The target was mycoredoxin Mrx1, from the Terrabacteria group.

Target sequence: MTNAALTMYTTSWCGYCFRLKTALKAQGIAYDEVDIEQDSAAADFVSSVNGGNRTVPTVKFADGSTMTNPSASEVKAKLTG

Starting antibody Fv, numbered sequentially along each chain: VH: QVQLVQSGGGLVKPGGSLRLSCAASGFTFSDHEMSWIRQAPGKGLEWVSDINQNGSTTEYADFVKGRLTISRDNVKNSMYLHMNSLRVEDTAVYYCARGSLYFDVWGQGTLVTVSA VL: EIVMTQSPGTLSLSPGETATLSCRASQMLILNVVAWYQQRRGQAPRLLIYGASKRYTDTPDRFRGSGSGTDFILTISRLEPEDFAVYYCQYSLDIPLTFGQGTKLEIK

All structures and binding outcomes here were computed from models of the complex, and none was measured.

Trial 1 combined VH Asn52→Phe + VH Thr58→Ile in CDR-H2, and the predicted effect was neutral. Asn52 had rested against the target's Tyr16, and the larger phenyl ring also reached Thr55, Val56 and Asn69. Position 58 only grazed Tyr16 with either side chain. Meanwhile, VH Glu33 lost its contacts with the target's Cys14 and Gly15, and the backbone of VH Asp50 lost its hydrogen bond to Tyr16. These losses may have cancelled the extra packing, and the starting design was retained.

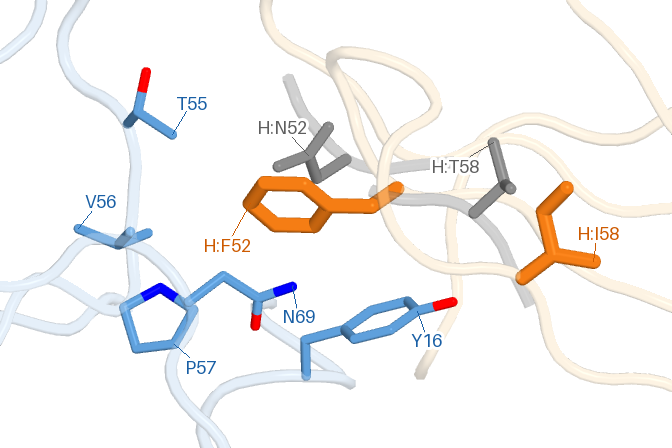
VH Asn52→Phe + VH Thr58→Ile near the target's Tyr16, Thr55, Val56 and Asn69, with old side chains in gray, new ones in orange and target residues in blue. In every panel, a dashed line is a polar contact in that particular model; only those that persist from model to model count as bonds in the text.

Trial 2, VL Tyr56→Asp, left the design about as likely to bind, by the model. This CDR-L2 tyrosine had lain against Trp13, in a target loop, and the short aspartate hardly reached it. Several other VH and VL residues surrounded that tryptophan, which may be why one contact could be spared. The mutation was not kept.

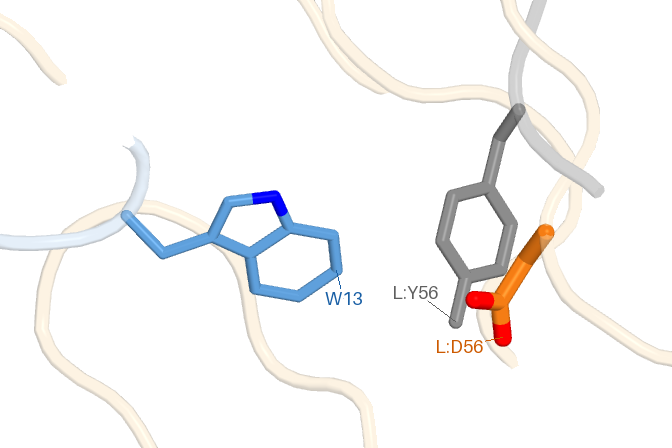
VL Tyr56→Asp beside the target's Trp13.

In trial 3, VH Gln53→Trp was predicted to diminish binding. The CDR-H2 glutamine had packed against the target's Thr55, and the indole added contacts with the target's Asn53 and Thr68. However, VH Thr57 stopped packing against the target's Asn69. A bulky ring on this polar patch may have disturbed the fit of the neighbouring residues, so the glutamine stayed.

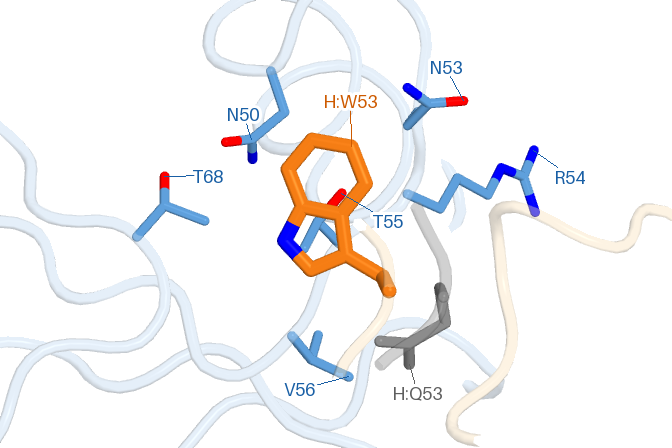
VH Gln53→Trp among the target's Asn53, Thr55 and Thr68.

Trial 4 paired VH Ile51→Val + VH Tyr102→Asp, with little predicted effect. Position 51 was at the margin of the target's Tyr16 both before and after. In CDR-H3, the aspartate gave up most of the tyrosine's contact with the target's Trp13, and VH Asp104 lost its packing there too. As in trial 2, the cover around Trp13 seemed to tolerate some thinning. Neither mutation was carried forward.

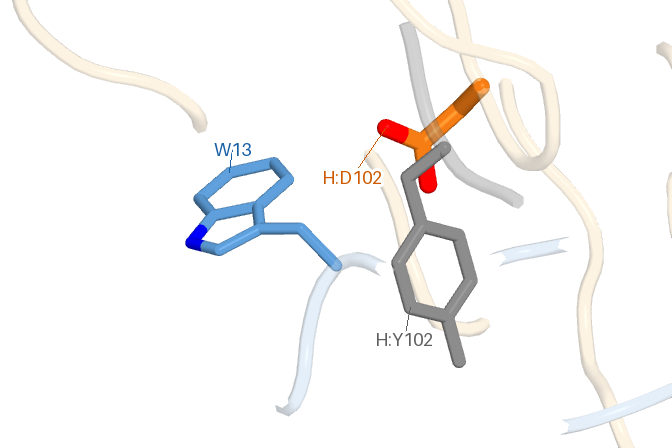
VH Tyr102→Asp next to the target's Trp13.

With VH Thr57→Arg in trial 5, the design was more likely to bind, by the model. The CDR-H2 threonine had packed against the target's Tyr16 and Asn69 and hydrogen-bonded to both, using its own backbone for Tyr16. Arginine preserved the packing and the Tyr16 bond, directed its Asn69 bond to that residue's backbone, and formed a salt bridge with Glu74 on a target helix. Its length and positive charge probably explain the gain, since threonine offers neither. This became the best design so far.

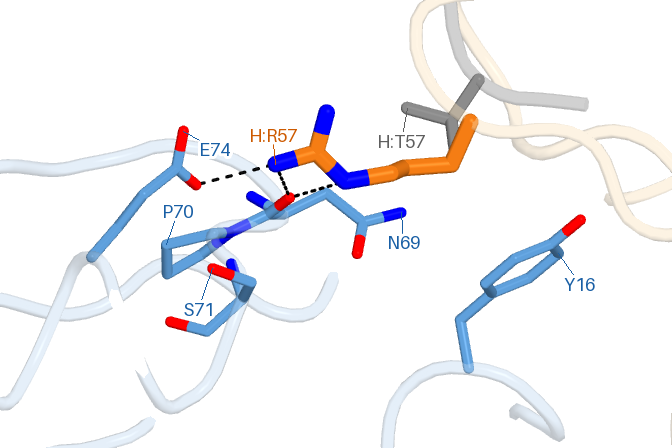
VH Thr57→Arg with the target's Tyr16, Asn69 and Glu74.

Trial 6 introduced VH Asp104→Gly, and predicted binding hardly moved. Removing this CDR-H3 side chain left only a marginal contact with the target's Trp13, where the aspartate had packed. A small carboxylate offers an indole little nonpolar surface, so there may have been little to lose. The glycine was not adopted.

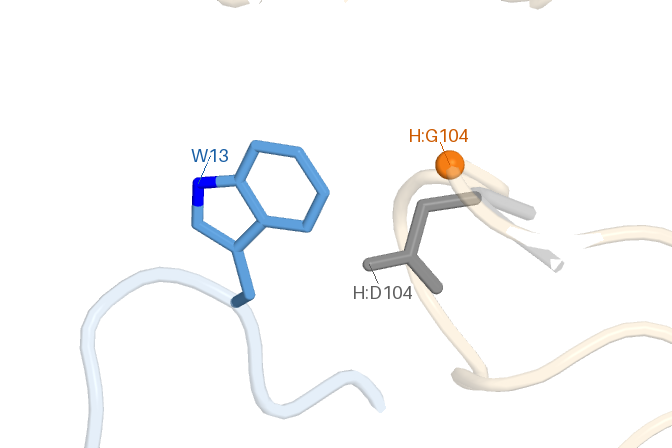
VH Asp104→Gly near the target's Trp13.

For trial 7, VH Arg57→Ile, the predicted effect was negative. Isoleucine still packed against the target's Tyr16 and made the same bond to it through its own backbone, but the Asn69 contacts and the Glu74 salt bridge disappeared. A short hydrocarbon side chain can neither donate hydrogen bonds nor pair with a carboxylate, which likely accounts for the decline. Arginine remained in place.

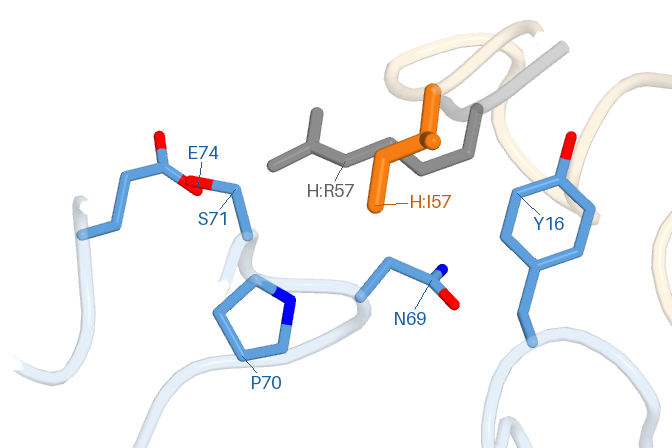
VH Arg57→Ile facing the target's Tyr16, Asn69 and Glu74.

Trial 8 tested VH Arg57→Ile + VL Asn32→Gly, and the pair made binding less likely in the model. Position 57 again lost the target's Asn69 and Glu74, while VL position 32, in CDR-L1, had no consistent target contact in either form. The target's Tyr16 gained a hydrogen bond from the backbone of VH Ile51 and packing from VH Ser100, but these apparently could not replace what the arginine had supplied. Both mutations were dropped.

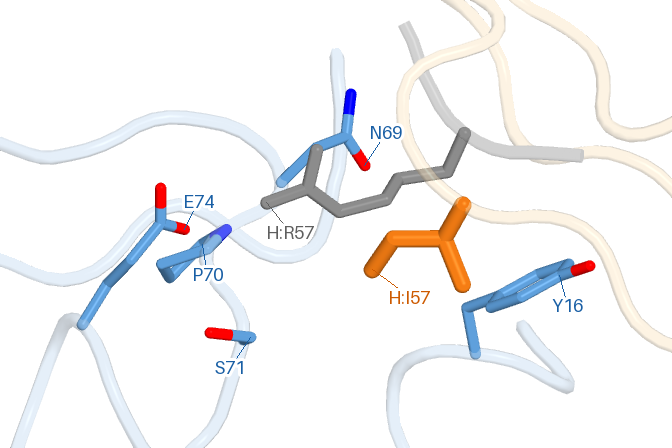
VH Arg57→Ile, from the double mutant, beside the target's Tyr16, Asn69 and Glu74.

In trial 9, VH Glu33→Pro + VH Arg57→Tyr was predicted to diminish binding sharply. Glu33, in CDR-H1, had packed against the target's Cys14 and Tyr16 and hydrogen-bonded to the backbone of Gly15 and Tyr16. A carboxylate suits the backbone NH groups exposed at the start of a helix, whereas proline cannot make such bonds and merely brushed Tyr16. Tyr57 kept the packing on the target's Tyr16 and Asn69 but lost the Asn69 hydrogen bond and the Glu74 salt bridge. The drop exceeded that with Ile57, hinting that Glu33 mattered, although neither mutation was tested alone. The pair was discarded.

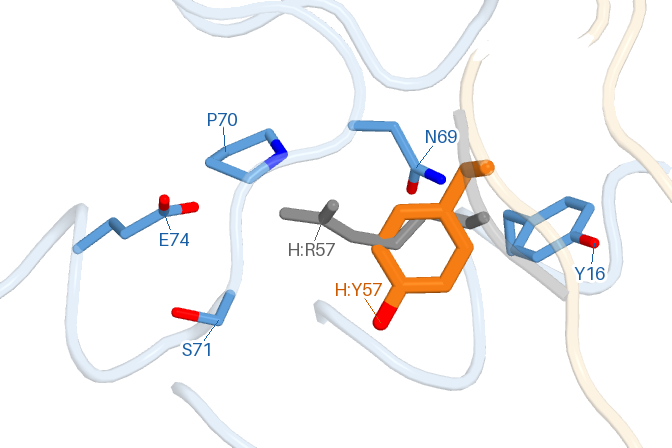
VH Arg57→Tyr with the target's Tyr16, Asn69 and Glu74.

Trial 10, VH Leu101→Phe, made no real difference to predicted binding. Both side chains at this CDR-H3 position packed against the target's Trp13, Gly15 and Phe18, a largely nonpolar surface that seemed to accept either an aliphatic or an aromatic partner. The ring reached no new residue, and VL Leu31 lost its contact with Phe18. Leucine was retained at VH position 101.

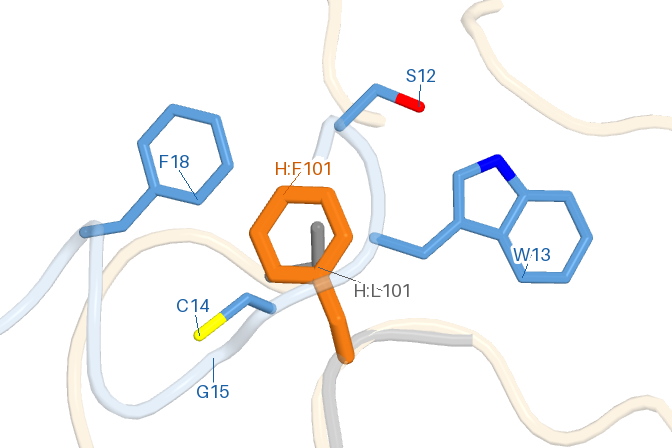
VH Leu101→Phe against the target's Trp13, Gly15 and Phe18.

Trial 11 made two changes in CDR-L1, VL Leu31→Asp + VL Val33→Leu, and the predicted effect was positive. In the best design so far, Leu31 had packed against the target's Phe18, while Val33 had no consistent contact. Now the roles were reversed, with the longer Leu33 on the ring and Asp31 away from the target. VL Leu93 also gained packing against the target's Arg19. Position 33 may offer a better approach to Phe18, though the contributions of the two mutations could not be separated. Both were carried forward.

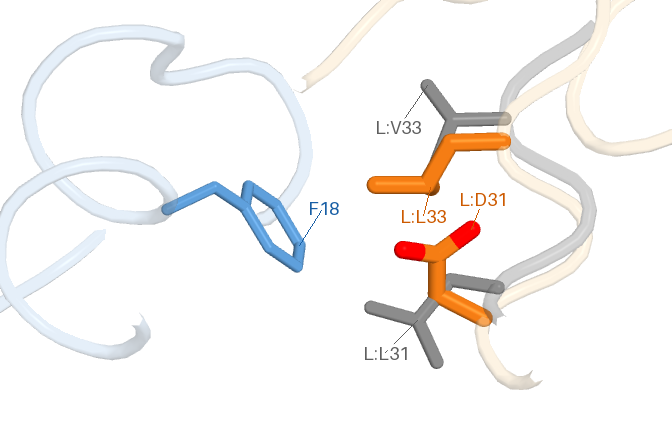
VL Leu31→Asp + VL Val33→Leu around the target's Phe18.

After VH Asn52→Asp + VH Glu59→Lys in trial 12, the model rated binding about as likely as before. Asp52 stayed against the target's Tyr16 and added a hydrogen bond to Asn69. Lys59 kept the glutamate's packing and main-chain bond to Tyr16, neither of which requires a particular charge. Elsewhere, VH Gln53 gained a hydrogen bond to the backbone of the target's Arg54, while the backbone of VH Ser100 lost one to Arg19. The gains and losses may have balanced, and the pair was not kept.

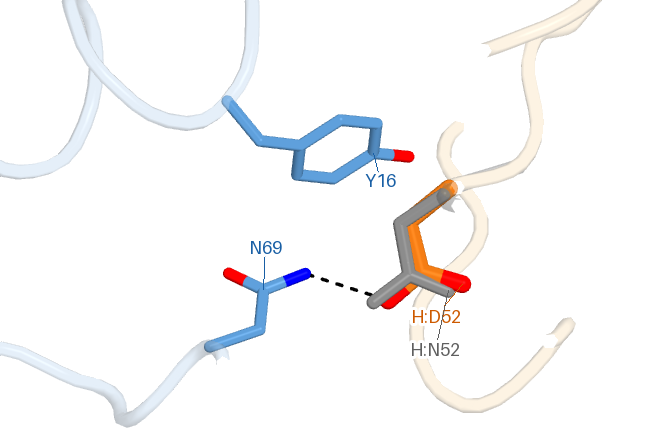
VH Asn52→Asp near the target's Tyr16 and Asn69.

Trial 13 tried VH Ile51→Leu, which was neutral in the prediction. Both isomers made only glancing contact with the target's Tyr16, as valine had in trial 4. This CDR-H2 side chain seemed to have little role at the interface, and isoleucine stayed.

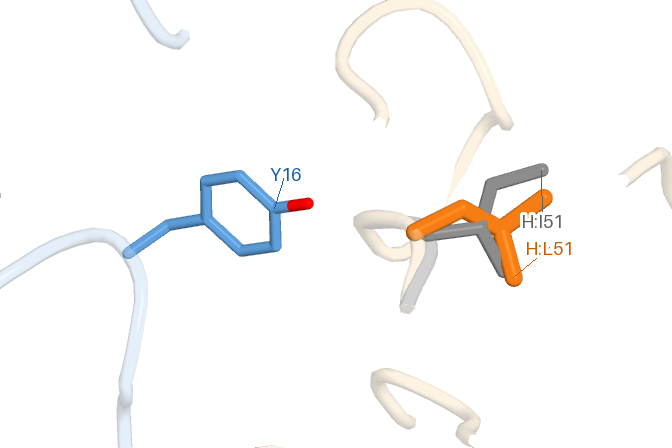
VH Ile51→Leu beside the target's Tyr16.

In trial 14, VH Asp50→Gln + VL Tyr50→Ile left the design far less likely to bind, by the model. Asp50, in CDR-H2, had packed against the target's Tyr16, hydrogen-bonded to it through both side chain and backbone, and formed a salt bridge with Arg19 on the same helix. The neutral glutamine retained only side-chain hydrogen bonding to Tyr16. In the VL framework, isoleucine lost the tyrosine's packing against the target's Trp13.

The changes spread further, as VH Arg57 lost its salt bridge with the target's Glu74. New contacts, including VH Asp31 with the target's Arg54 and VH His32 with Trp13, suggested that the antibody had shifted. Either mutation could have contributed, and neither was kept.

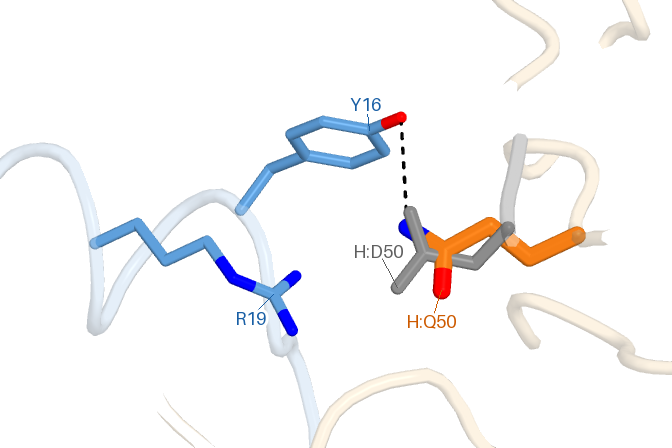
VH Asp50→Gln with the target's Tyr16 and Arg19.

Trial 15, VH Asn52→Ser, was predicted to boost binding. Serine packed against the target's Tyr16 as asparagine had, and neighbouring VH Gln53 gained a hydrogen bond to the backbone of the target's Arg54. That bond had also appeared in trial 12 without a net benefit, so the contacts did not fully explain the result. A smaller side chain may have let CDR-H2 settle more comfortably around Tyr16. Ser52 joined the best design so far.

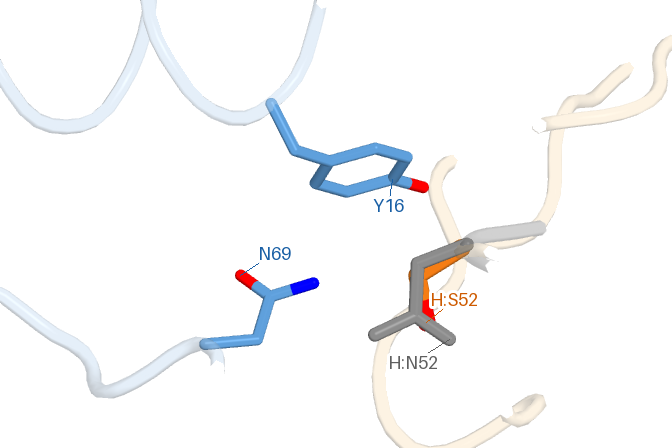
VH Asn52→Ser close to the target's Tyr16 and Asn69.

With VH Asp104→Asn in trial 16, predicted binding was essentially unchanged. The amide packed against the target's Trp13 just as the carboxylate had, and VH Arg57 picked up a contact with the target's Pro70. Together with the glycine in trial 6, this suggested that neither the charge nor the side chain at position 104 was important. The mutation was not carried forward.

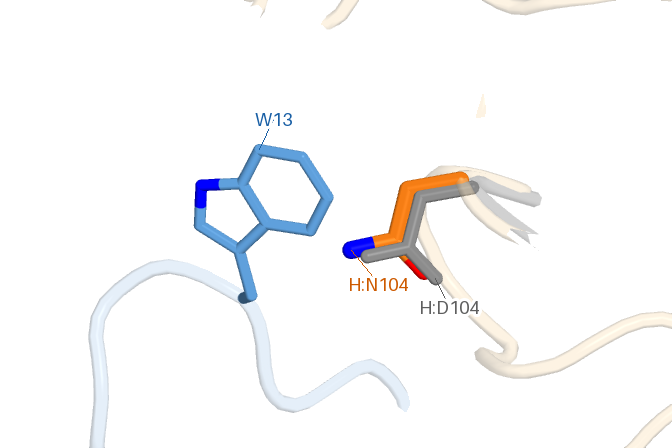
VH Asp104→Asn beside the target's Trp13.

For VH Asp50→Arg, in trial 17, the predicted effect was strongly negative. Arginine kept the packing and its own backbone's bond to the target's Tyr16, but lost the side-chain hydrogen bond and put a positive charge beside Arg19 in place of the salt bridge. VH Glu59 paired with Arg19 instead and lost its backbone bond to Tyr16, while VL Leu93 lost contact with Arg19. Repulsion probably added to the harm, but the feature shared with trial 14 was the missing carboxylate at position 50. Aspartate was retained.

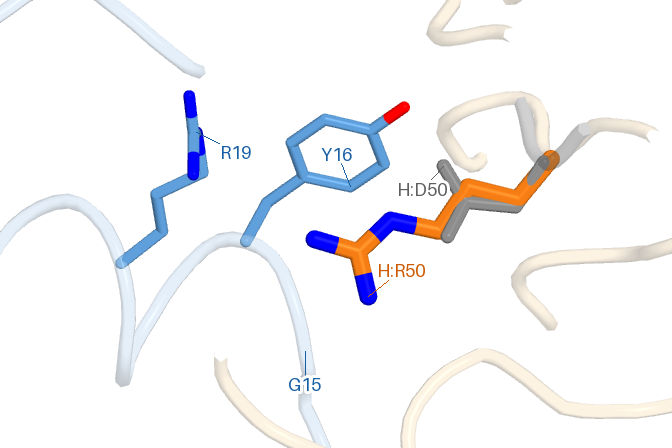
VH Asp50→Arg near the target's Gly15, Tyr16 and Arg19.

Trial 18 applied VH Arg57→Ile to the design now carrying VH Ser52 and the CDR-L1 changes, and binding became less likely, by the model. This time isoleucine packed against the target's Asn69 as well as Tyr16. It still lacked the arginine's hydrogen bond to the Asn69 backbone, its Ser71 contact and its Glu74 salt bridge. Packing alone therefore seemed insufficient here, and the arginine stayed.

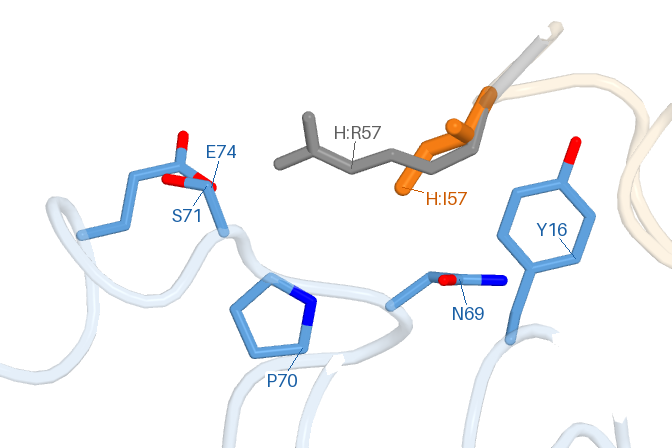
VH Arg57→Ile with the target's Tyr16, Asn69, Ser71 and Glu74.

The best design overall came from trial 15 and carried VH Asn52→Ser + VH Thr57→Arg + VL Leu31→Asp + VL Val33→Leu. By the model, it was far more likely to bind than the starting antibody, and its interface was predicted with confidence.

Final sequences: VH: QVQLVQSGGGLVKPGGSLRLSCAASGFTFSDHEMSWIRQAPGKGLEWVSDISQNGSRTEYADFVKGRLTISRDNVKNSMYLHMNSLRVEDTAVYYCARGSLYFDVWGQGTLVTVSA VL: EIVMTQSPGTLSLSPGETATLSCRASQMLIDNLVAWYQQRRGQAPRLLIYGASKRYTDTPDRFRGSGSGTDFILTISRLEPEDFAVYYCQYSLDIPLTFGQGTKLEIK

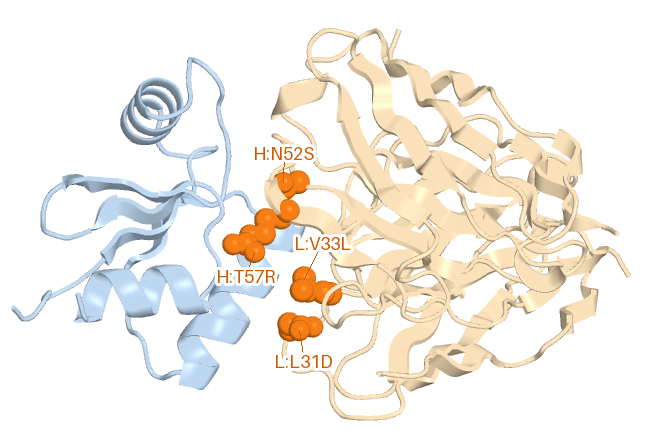
The whole final complex, with the target in pale blue, the antibody in pale orange and the side chains that differ from the start as orange spheres.

The predictions favored a binder centred on the target's Tyr16, with complementary charges around it. That meant an acidic side chain at VH Asp50 to pair with the target's Arg19, and a long basic one at VH Arg57 to reach the target's Glu74 and the Asn69 backbone. A hydrogen-bond acceptor at VH Glu33, facing the backbone of the target's Gly15 and Tyr16, also looked valuable, though it was only changed alongside another mutation. Close to these residues, the model preferred a small serine at VH position 52 and the polar glutamine over tryptophan at VH position 53.

On the nonpolar side, the predictions favored hydrophobic cover for the target's Trp13 and Phe18, supplied by leucine or phenylalanine at VH position 101 and by VL Leu33, which arrived together with VL Asp31. The contacts with Trp13 from VH Tyr102, VH Asp104 and VL Tyr56 appeared more forgiving. The changes to avoid, by the model, were removing or reversing the negative charge facing the target's Arg19, replacing the arginine facing Glu74 with an uncharged side chain, and putting a bulky ring at VH position 53 beside the target's Thr55.